# Redesigning a nanobody against a peptidase C51 domain

The target is a peptidase C51 domain-containing protein from Hyphomicrobiales.

Target sequence: MDQLAALNTPTSSTPSSNRIVGGRPAGCPSAFCGCGAALRVFGRIVPELNLAANWLRFPRTSPAPGMVAARRGHVFVLEQHVGGDVWMAYDANSGGHTTRIHARSLRGYTVVNPRGAEI

Starting nanobody, numbered sequentially rather than by an antibody scheme: QVQLQESGGGLVQAGGSLRLSCAASGYTISDYNHAWYRQAPGKEREFVAAILTDGDKDYADSVKGRFTISRDNAKNTVYLQMNSLKPEDTAVYYCAAFRFSSGKFRFYWGQGTQVTVSS

Structure prediction before any mutation:
């Protein structure tokens, strides 16, 4: 008896971080935060952006939907402002080799405009 | 389903303290992020504090060091401890619960509790 298809849809009774929208995207490396962010922002893998630190080469900007929060070792895409430094984020490789849409703080991150000219 | 009821508001003298409670029903509070907002007459609703599902907290600059957000999972209740209150803190305070689920950003609001700080 196999019910995996019926059990693949998360429900509210699972742990609160269970905002999983996917795993590692096809074609991304095992450390996939940058690769997943590029897929979200550009619709394609951008190999240079597989390294989170390379996102810091984009122009810095004020936080807004579609901008990217970056630091060495991690990036996430800003989706919706909650208030203060808190945003709902598209957050690839955010634990358990998963991609989540969940709340994140901007503390410790630089916000960049990925559609600006690379510096 | 998701229901929030604030309590603990009232009249307090400047320098005083209040603790607001946000009793949740229809969901488990560890599954959601929570925030407090406030709205003074003639002003837009403003962010006060958030507690995320992972326990991370964030505060508006105007309340940092004076207000503390917390939760008690056993009581299914979120709190806002407000110390060193000022007349500028006078507002209706709203509790909100939010997350991403079923392809949408979901926000749920309580009905609000009045806090009045007299000089």
């Amino acid at each position: 008896m196999d019910q995996l298809a019926a059990l693949n849809t998360p429900t509210s009774s699972t742990p609160s971080s269970n905002r999983i929208v996917g795993g590692r995207p096809a074609g991304c490396p095992s450390a996939f935060c940058g690769c997943g962010a590029a897929l979200r922002v550009f619709g394609r893998i951008v190999p240079e952006l597989n390294l989170a630190a390379n996102w810091l080469r984009f122009p810095r900007t004020s936080p807004a939907p579609g901008m990217v929060a970056a630091r060495r070792g991690h990036v996430f895409v800003l989706e919706q402002h909650v208030g203060g430094d808190v945003w709902m984020a598209y957050d690839a490789n955010s634990g358990g080799h998963t991609t989540r849409i969940h709340a994140r703080s901007l503390r410790g991150y630089t916000v960049v405009n990925p559609r600006g000219a690379e510096i | 389903q998701v229901q929030l009821q604030e309590s603990g508001g009232g009249l307090v003298q400047a320098g005083g303290s209040l603790r607001l409670s946000c009793a949740a029903s229809g969901y488990t509070i560890s599954d959601y992020n929570h925030a407090w907002y406030r709205q003074a007459p003639g002003k837009e609703r403003e962010f006060v504090a958030a507690i995320l599902t992972d326990g991370d907290k964030d505060y508006a600059d105007s309340v940092k060091g004076r207000f503390t957000i917390s939760r008690d999972n056993a009581k299914n209740t979120v709190y806002l401890q407000m110390n060193s209150l000022k007349p500028e803190d006078t507002a209706v305070y709203y509790c909100a619960a939010f997350r991403f689920s079923s392809g949408k950003f979901r926000f749920y609001w309580g009905q609000g509790t009045q806090v009045t700080v007299s000089s």

All structures and binding outcomes here are computer predictions, not measurements.

1. The first variant carries N33D in CDR1, and predicted binding is weaker. The original asparagine only grazes target A103, whereas aspartate rests against it. Binder T53 and F107 also gain contacts with target R19 and Q80, respectively. The cost of placing a charge beside a nonpolar side chain may outweigh these gains, and the starting design remains the incumbent, the best design so far.

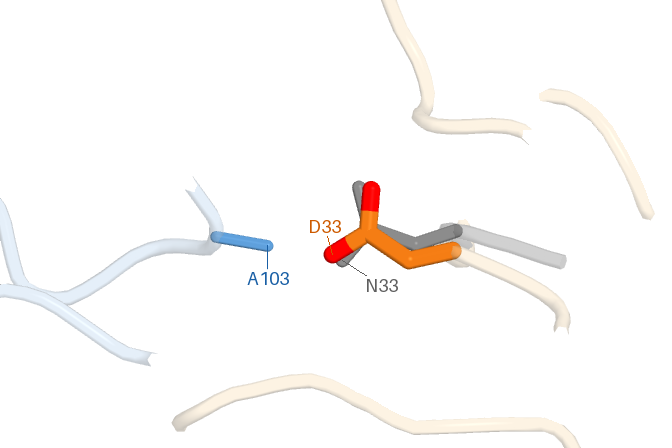
N33D beside target A103, with the old side chain gray, the new one orange and the target blue. Each close-up shows one of several predicted models, with close polar atoms joined by dashes; the text counts only contacts that most of the models share.

2. With K104R in CDR3, predicted binding is essentially unchanged. Lysine has no lasting contact, while arginine reaches target L4 in a shifted pose. The replacement keeps the positive charge and its new contact brings no evident benefit, so it is not kept.

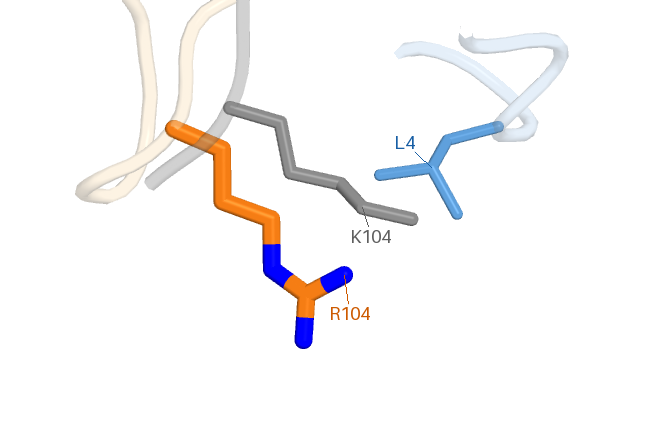
K104R with target L4.

3. Combining R99L, F100D and F105L in CDR3 makes predicted binding much weaker. In the incumbent, R99 brushes target M88, F100 lies against target V21 and I101, and F105 covers target E79, Q80, M88 and I101. The variant cannot be placed reliably on the target. A carboxylate facing nonpolar side chains is a plausible cause, but this variant does not separate the three replacements.

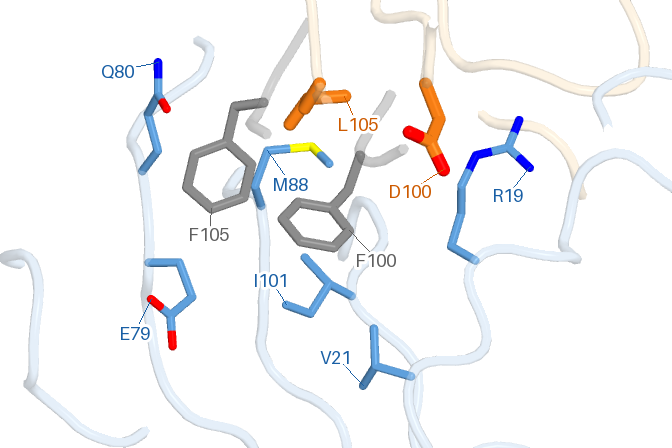
F105L and F100D laid onto the incumbent's pose, near target V21, Q80, M88 and I101.

4. D31Y, Y32L and L52D together also give much weaker predicted binding. Binder D31 originally skims target P15, Y32 has no stable partner, and L52 sits against target A103 and R104. No dependable complex emerges afterward. Suspicion falls on L52D because it alters the best-engaged of these residues, although the CDR1 replacements may contribute.

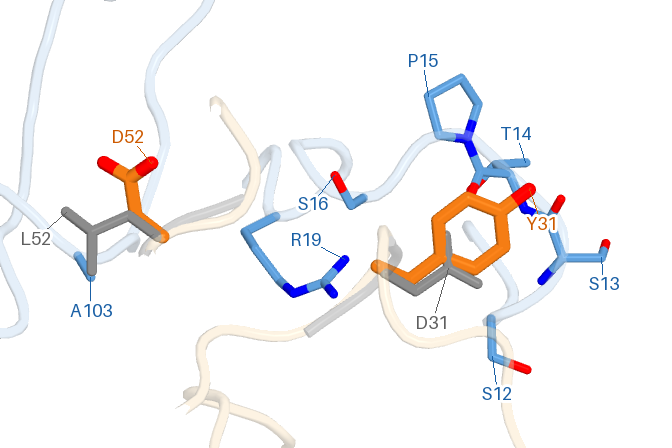
L52D and D31Y laid onto the incumbent's pose, near target P15, S16, R19 and A103.

5. The next variant joins S30A, D58E and R99E, and predicted binding weakens sharply, leaving no trustworthy pose. Binder S30 and R99 have little or no contact in the incumbent. D58, however, forms a salt bridge with target R107, touches V86 and hydrogen-bonds to the backbone of D85, close to that residue's negative charge. A longer acid may fit this arrangement poorly, and the charge reversal at binder position 99 could also matter.

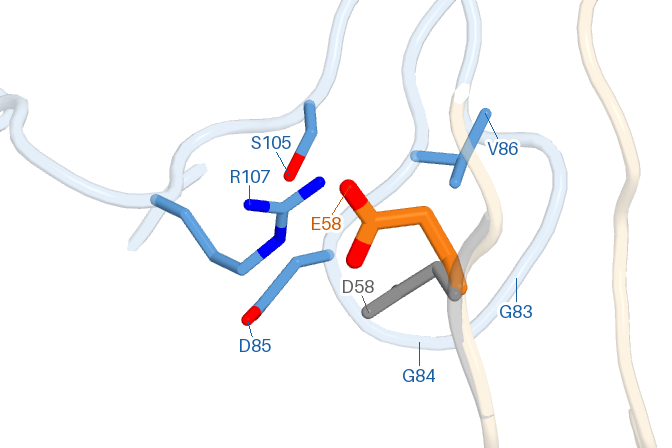
D58E laid onto the incumbent's pose, near target D85, V86 and R107.

6. F100I alone leaves predicted binding much weaker. Phenylalanine contacts target V21 and I101, but with isoleucine the binding mode becomes uncertain. Since both residues are hydrophobic, the site appears to need the reach or flat face of the ring, which a shorter, branched side chain lacks.

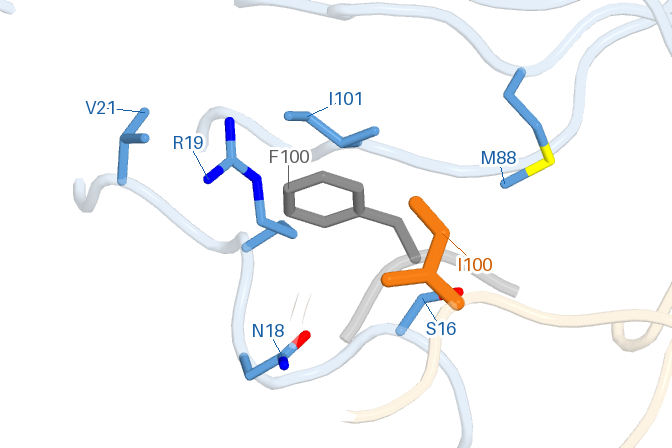
F100I with target R19, V21, M88 and I101.

7. When Y32I, K57T and S102G are combined, predicted binding is far weaker. Neither Y32 nor S102 of the binder holds a steady contact, and K57 bonds to target R107 through its backbone, as threonine could in principle do. The old contacts therefore do not explain why the variant has no reliable pose.

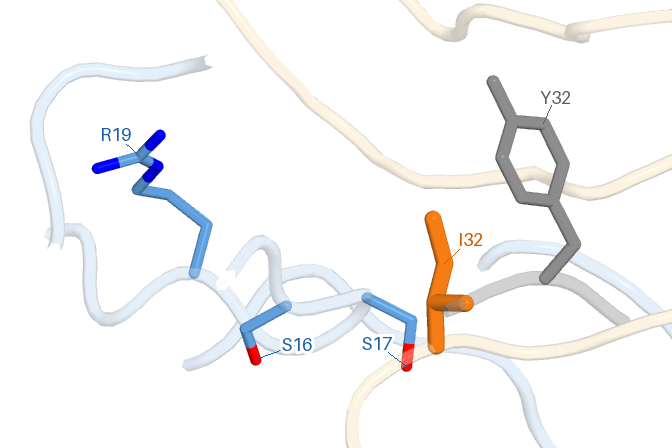
Y32I with target S16, S17 and R19.

8. The single replacement F98R greatly weakens predicted binding. The phenylalanine ring rests on target V82 and M88, and the arginine variant finds no convincing placement. This nonpolar patch probably cannot compensate a charged group for the water it would lose on burial.

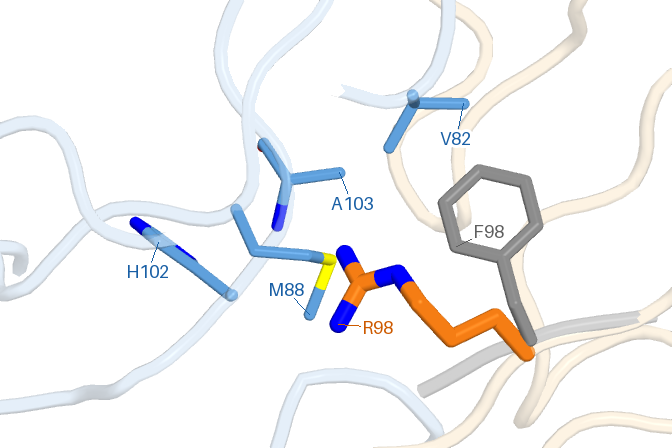
F98R laid onto the incumbent's pose, near target V82, M88 and A103.

9. Tested by itself, L52D gives much weaker predicted binding. Leucine contacts target A103 and R104, while aspartate yields no credible complex. The neighboring arginine might seem to invite an acid, but the result suggests that nonpolar contact matters more here. This replacement would be enough to account for the loss in variant 4.

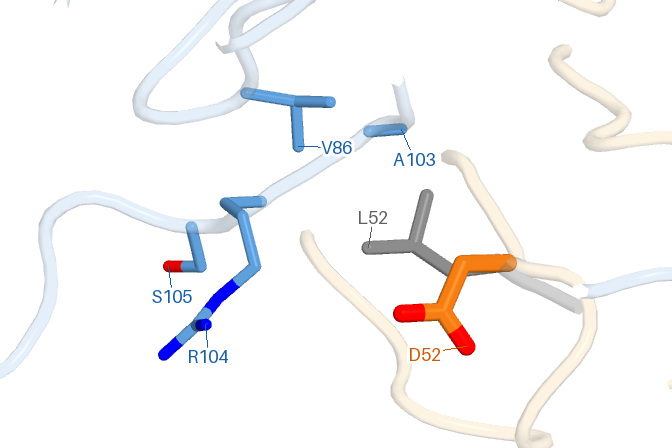
L52D laid onto the incumbent's pose, near target V86, A103 and R104.

10. With F100D alone, predicted binding is again far weaker. The ring that meets target V21 and I101 gives way to a small, charged group, and the pose becomes unreliable. Together with variant 6, this points to a need for both shape and hydrophobicity. It also means that variant 3 says little about its other replacements.

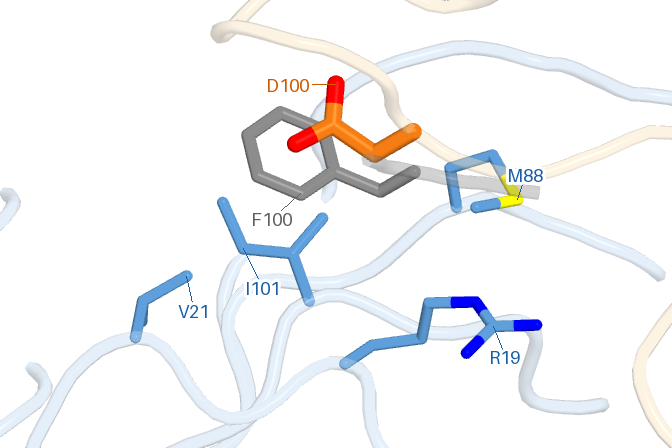
F100D laid onto the incumbent's pose, near target R19, V21, M88 and I101.

11. A variant bearing D31T, L52M and D56K shows much weaker predicted binding and no settled pose. Binder D56 forms a salt bridge with target R107, so lysine would be expected to turn attraction into repulsion. The variant also alters the binder's contact with target A103 and R104 and its slight touch on P15, so the charge reversal cannot take all the blame.

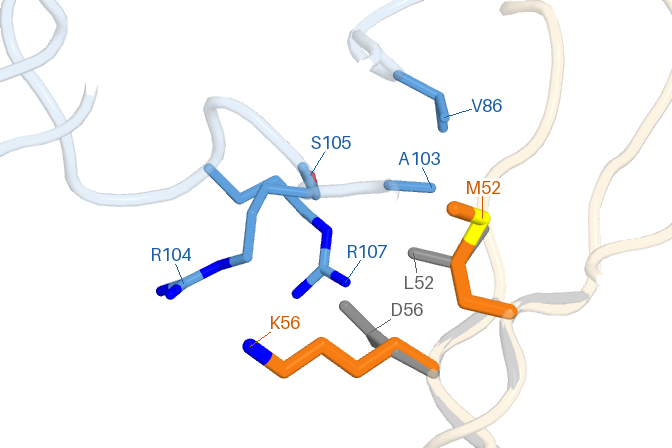
L52M and D56K laid onto the incumbent's pose, near target A103, R104 and R107.

12. D56S, F98Y and F100W jointly make predicted binding much weaker, and the new contacts cannot be assigned. Serine removes the charge paired with target R107, tyrosine brings a hydroxyl toward target V82 and M88, and tryptophan enlarges the ring facing target V21 and I101. Any of these could be responsible. The starting design is still the incumbent.

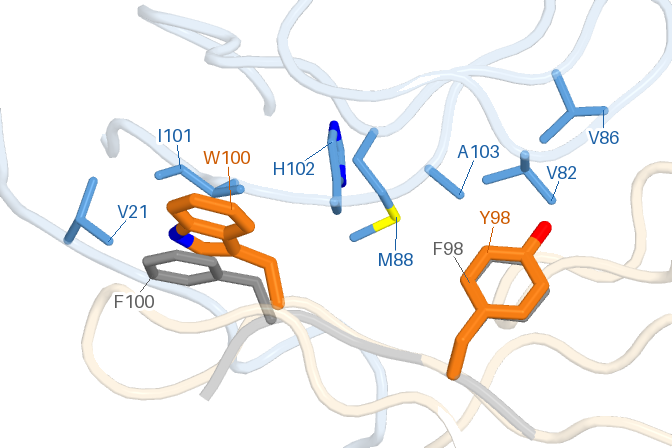
F100W and F98Y laid onto the incumbent's pose, near target V21, V82, M88 and I101.

13. Combining Y32I, D58S and F105L makes predicted binding stronger, and this variant becomes the incumbent. In a shifted pose, I32 meets target L7, where tyrosine had no steady partner. S58 gives up aspartate's salt bridge to target R107 and its contact with V86, but hydrogen-bonds to D85 without bringing like charges together. L105 loses target E79 and I101, keeps Q80 and M88, adds V82, and bonds to Q80 through its own backbone. Elsewhere, binder V2 and Y27 reach target L4 and L7, and binder F100 trades target V21 for M88. Reduced repulsion and a better-seated CDR3 are both plausible explanations, though no replacement is isolated.

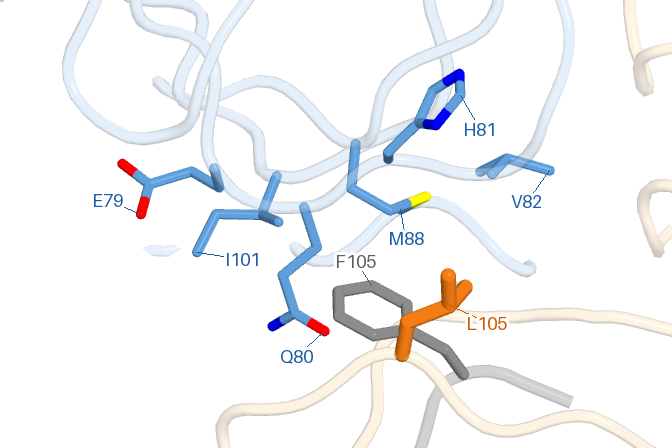
F105L with target E79, Q80, V82, M88 and I101.

14. Adding R99L to the new incumbent gives stronger predicted binding, and the replacement is carried forward. Arginine lies against target L7, whereas leucine settles against S17. Binder L52 and F98 gain contacts with target R104 and A103, respectively, while binder Y27 loses target L7. The shorter, neutral side chain may let the neighboring residues fit more closely. R99L and F105L both appeared in variant 3, where F100D probably masked any benefit.

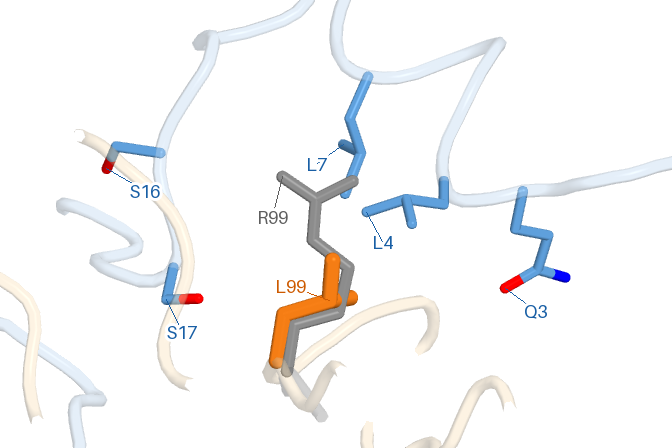
R99L with target L4, L7, S16 and S17.

15. With S58D, K104R and R106V, predicted binding is weaker. Aspartate regains the salt bridge to target R107 and the contact with V86, and it hydrogen-bonds to S105. It also replaces serine's bond to target D85 with a close pairing of negative charges. Binder position 104 still only grazes target Q80, and position 106 remains without a partner. Repulsion from target D85 is thus a likely but unproven explanation, and the incumbent keeps S58.

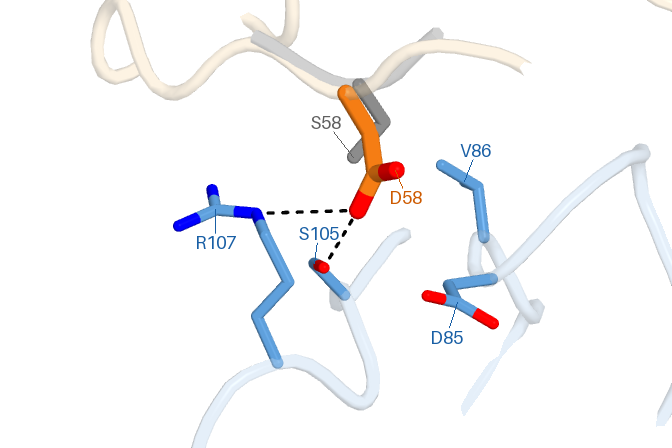
S58D with target D85, V86, S105 and R107.

16. T53N, F107I and Y108S together weaken predicted binding greatly. Binder position 53 stays marginal near target N18, but F107's contact with target V82 and Y108's with target L4 both disappear. Binder F98 also loses target M88 and A103, and a new backbone hydrogen bond from binder G103 to target R19 does not compensate. The aromatic residues may both cover the target and support the rest of CDR3.

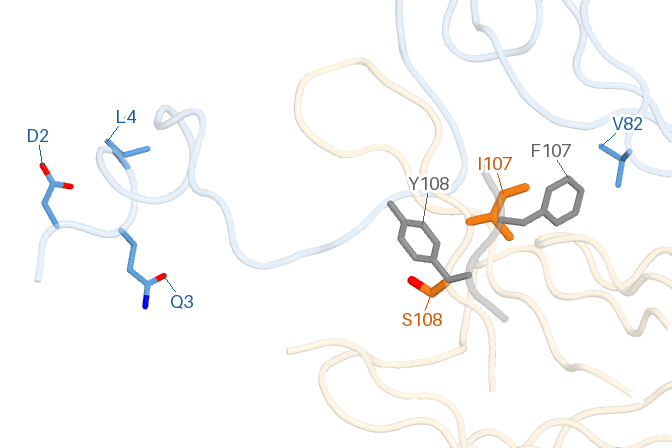
Y108S and F107I with target D2, Q3, L4 and V82.

17. N33D, now made in the current incumbent, leaves predicted binding about the same. The backbone hydrogen bond to target S17 persists, aspartate adds close contact with that serine, and binder G103 gains a backbone bond to target R19. The contrast with variant 1 suggests that the cost of this charge depends on the pose and surrounding sequence. The incumbent retains asparagine.

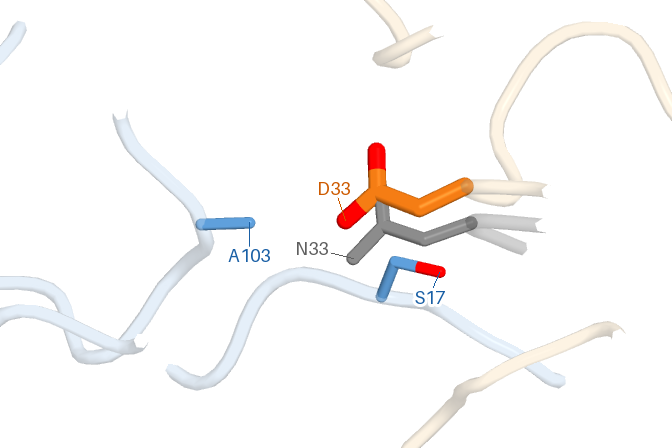
N33D with target S17 and A103.

18. For N33K, predicted binding is much weaker. Asparagine bonds to target S17 through its backbone, which lysine shares, yet no reliable complex is found. The long, positive side chain is presumably hard to accommodate, though size and charge cannot be told apart here.

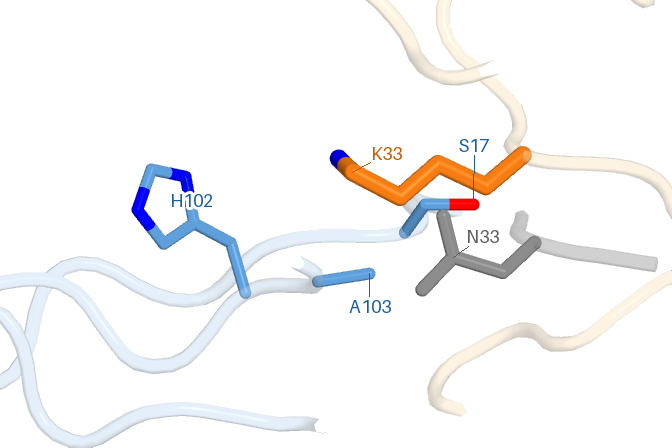
N33K with target S17, H102 and A103.

19. N33I yields weaker predicted binding. Isoleucine preserves the backbone bond to target S17 and presses against S17 and A103. The pose shifts, and binder L52 gains target V86 while binder F98 loses target M88 and A103. The branched side chain seems to win local contact at the expense of a more valuable aromatic one, and it is not kept.

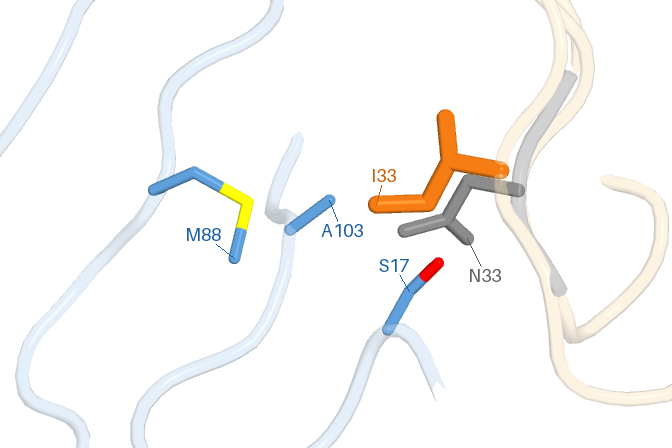
N33I with target S17, M88 and A103.

The best design overall is variant 14, which carries Y32I, D58S, R99L and F105L. Its predicted binding is much stronger than that of the starting nanobody, and its interface is modelled with confidence.

Final sequence: QVQLQESGGGLVQAGGSLRLSCAASGYTISDINHAWYRQAPGKEREFVAAILTDGDKSYADSVKGRFTISRDNAKNTVYLQMNSLKPEDTAVYYCAAFLFSSGKLRFYWGQGTQVTVSS

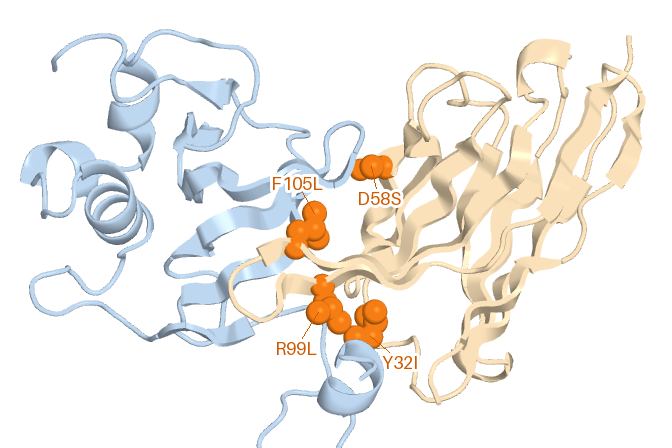
The final complex, with the target pale blue, the binder pale orange and the side chains that differ from the start as orange spheres.

Against this target, the predictions favor a hydrophobic CDR3 covering target V82, M88, I101 and A103. Phenylalanine is preferred at binder positions 98 and 100, and even isoleucine is a poor substitute at 100. Leucine suits position 99, against target S17, and belongs to the favored combination at 105, alongside I32 in CDR1. Binder F107 and Y108, facing target V82 and L4, appear worth keeping, although they are changed only together.

In CDR2, the predictions favor leucine at 52 against target A103 and R104. On the less direct evidence of combined replacements, they also favor an acid at 56 to pair with target R107 and a small, neutral hydrogen-bonding residue at 58 beside target D85. Binder position 33 holds target S17 through its backbone and is well served by asparagine, with aspartate tolerated in the final design. The replacements to avoid are those that put charge into the nonpolar contacts at 52, 98 or 100, place lysine or isoleucine at 33, or add local contacts while drawing binder F98 away from the target.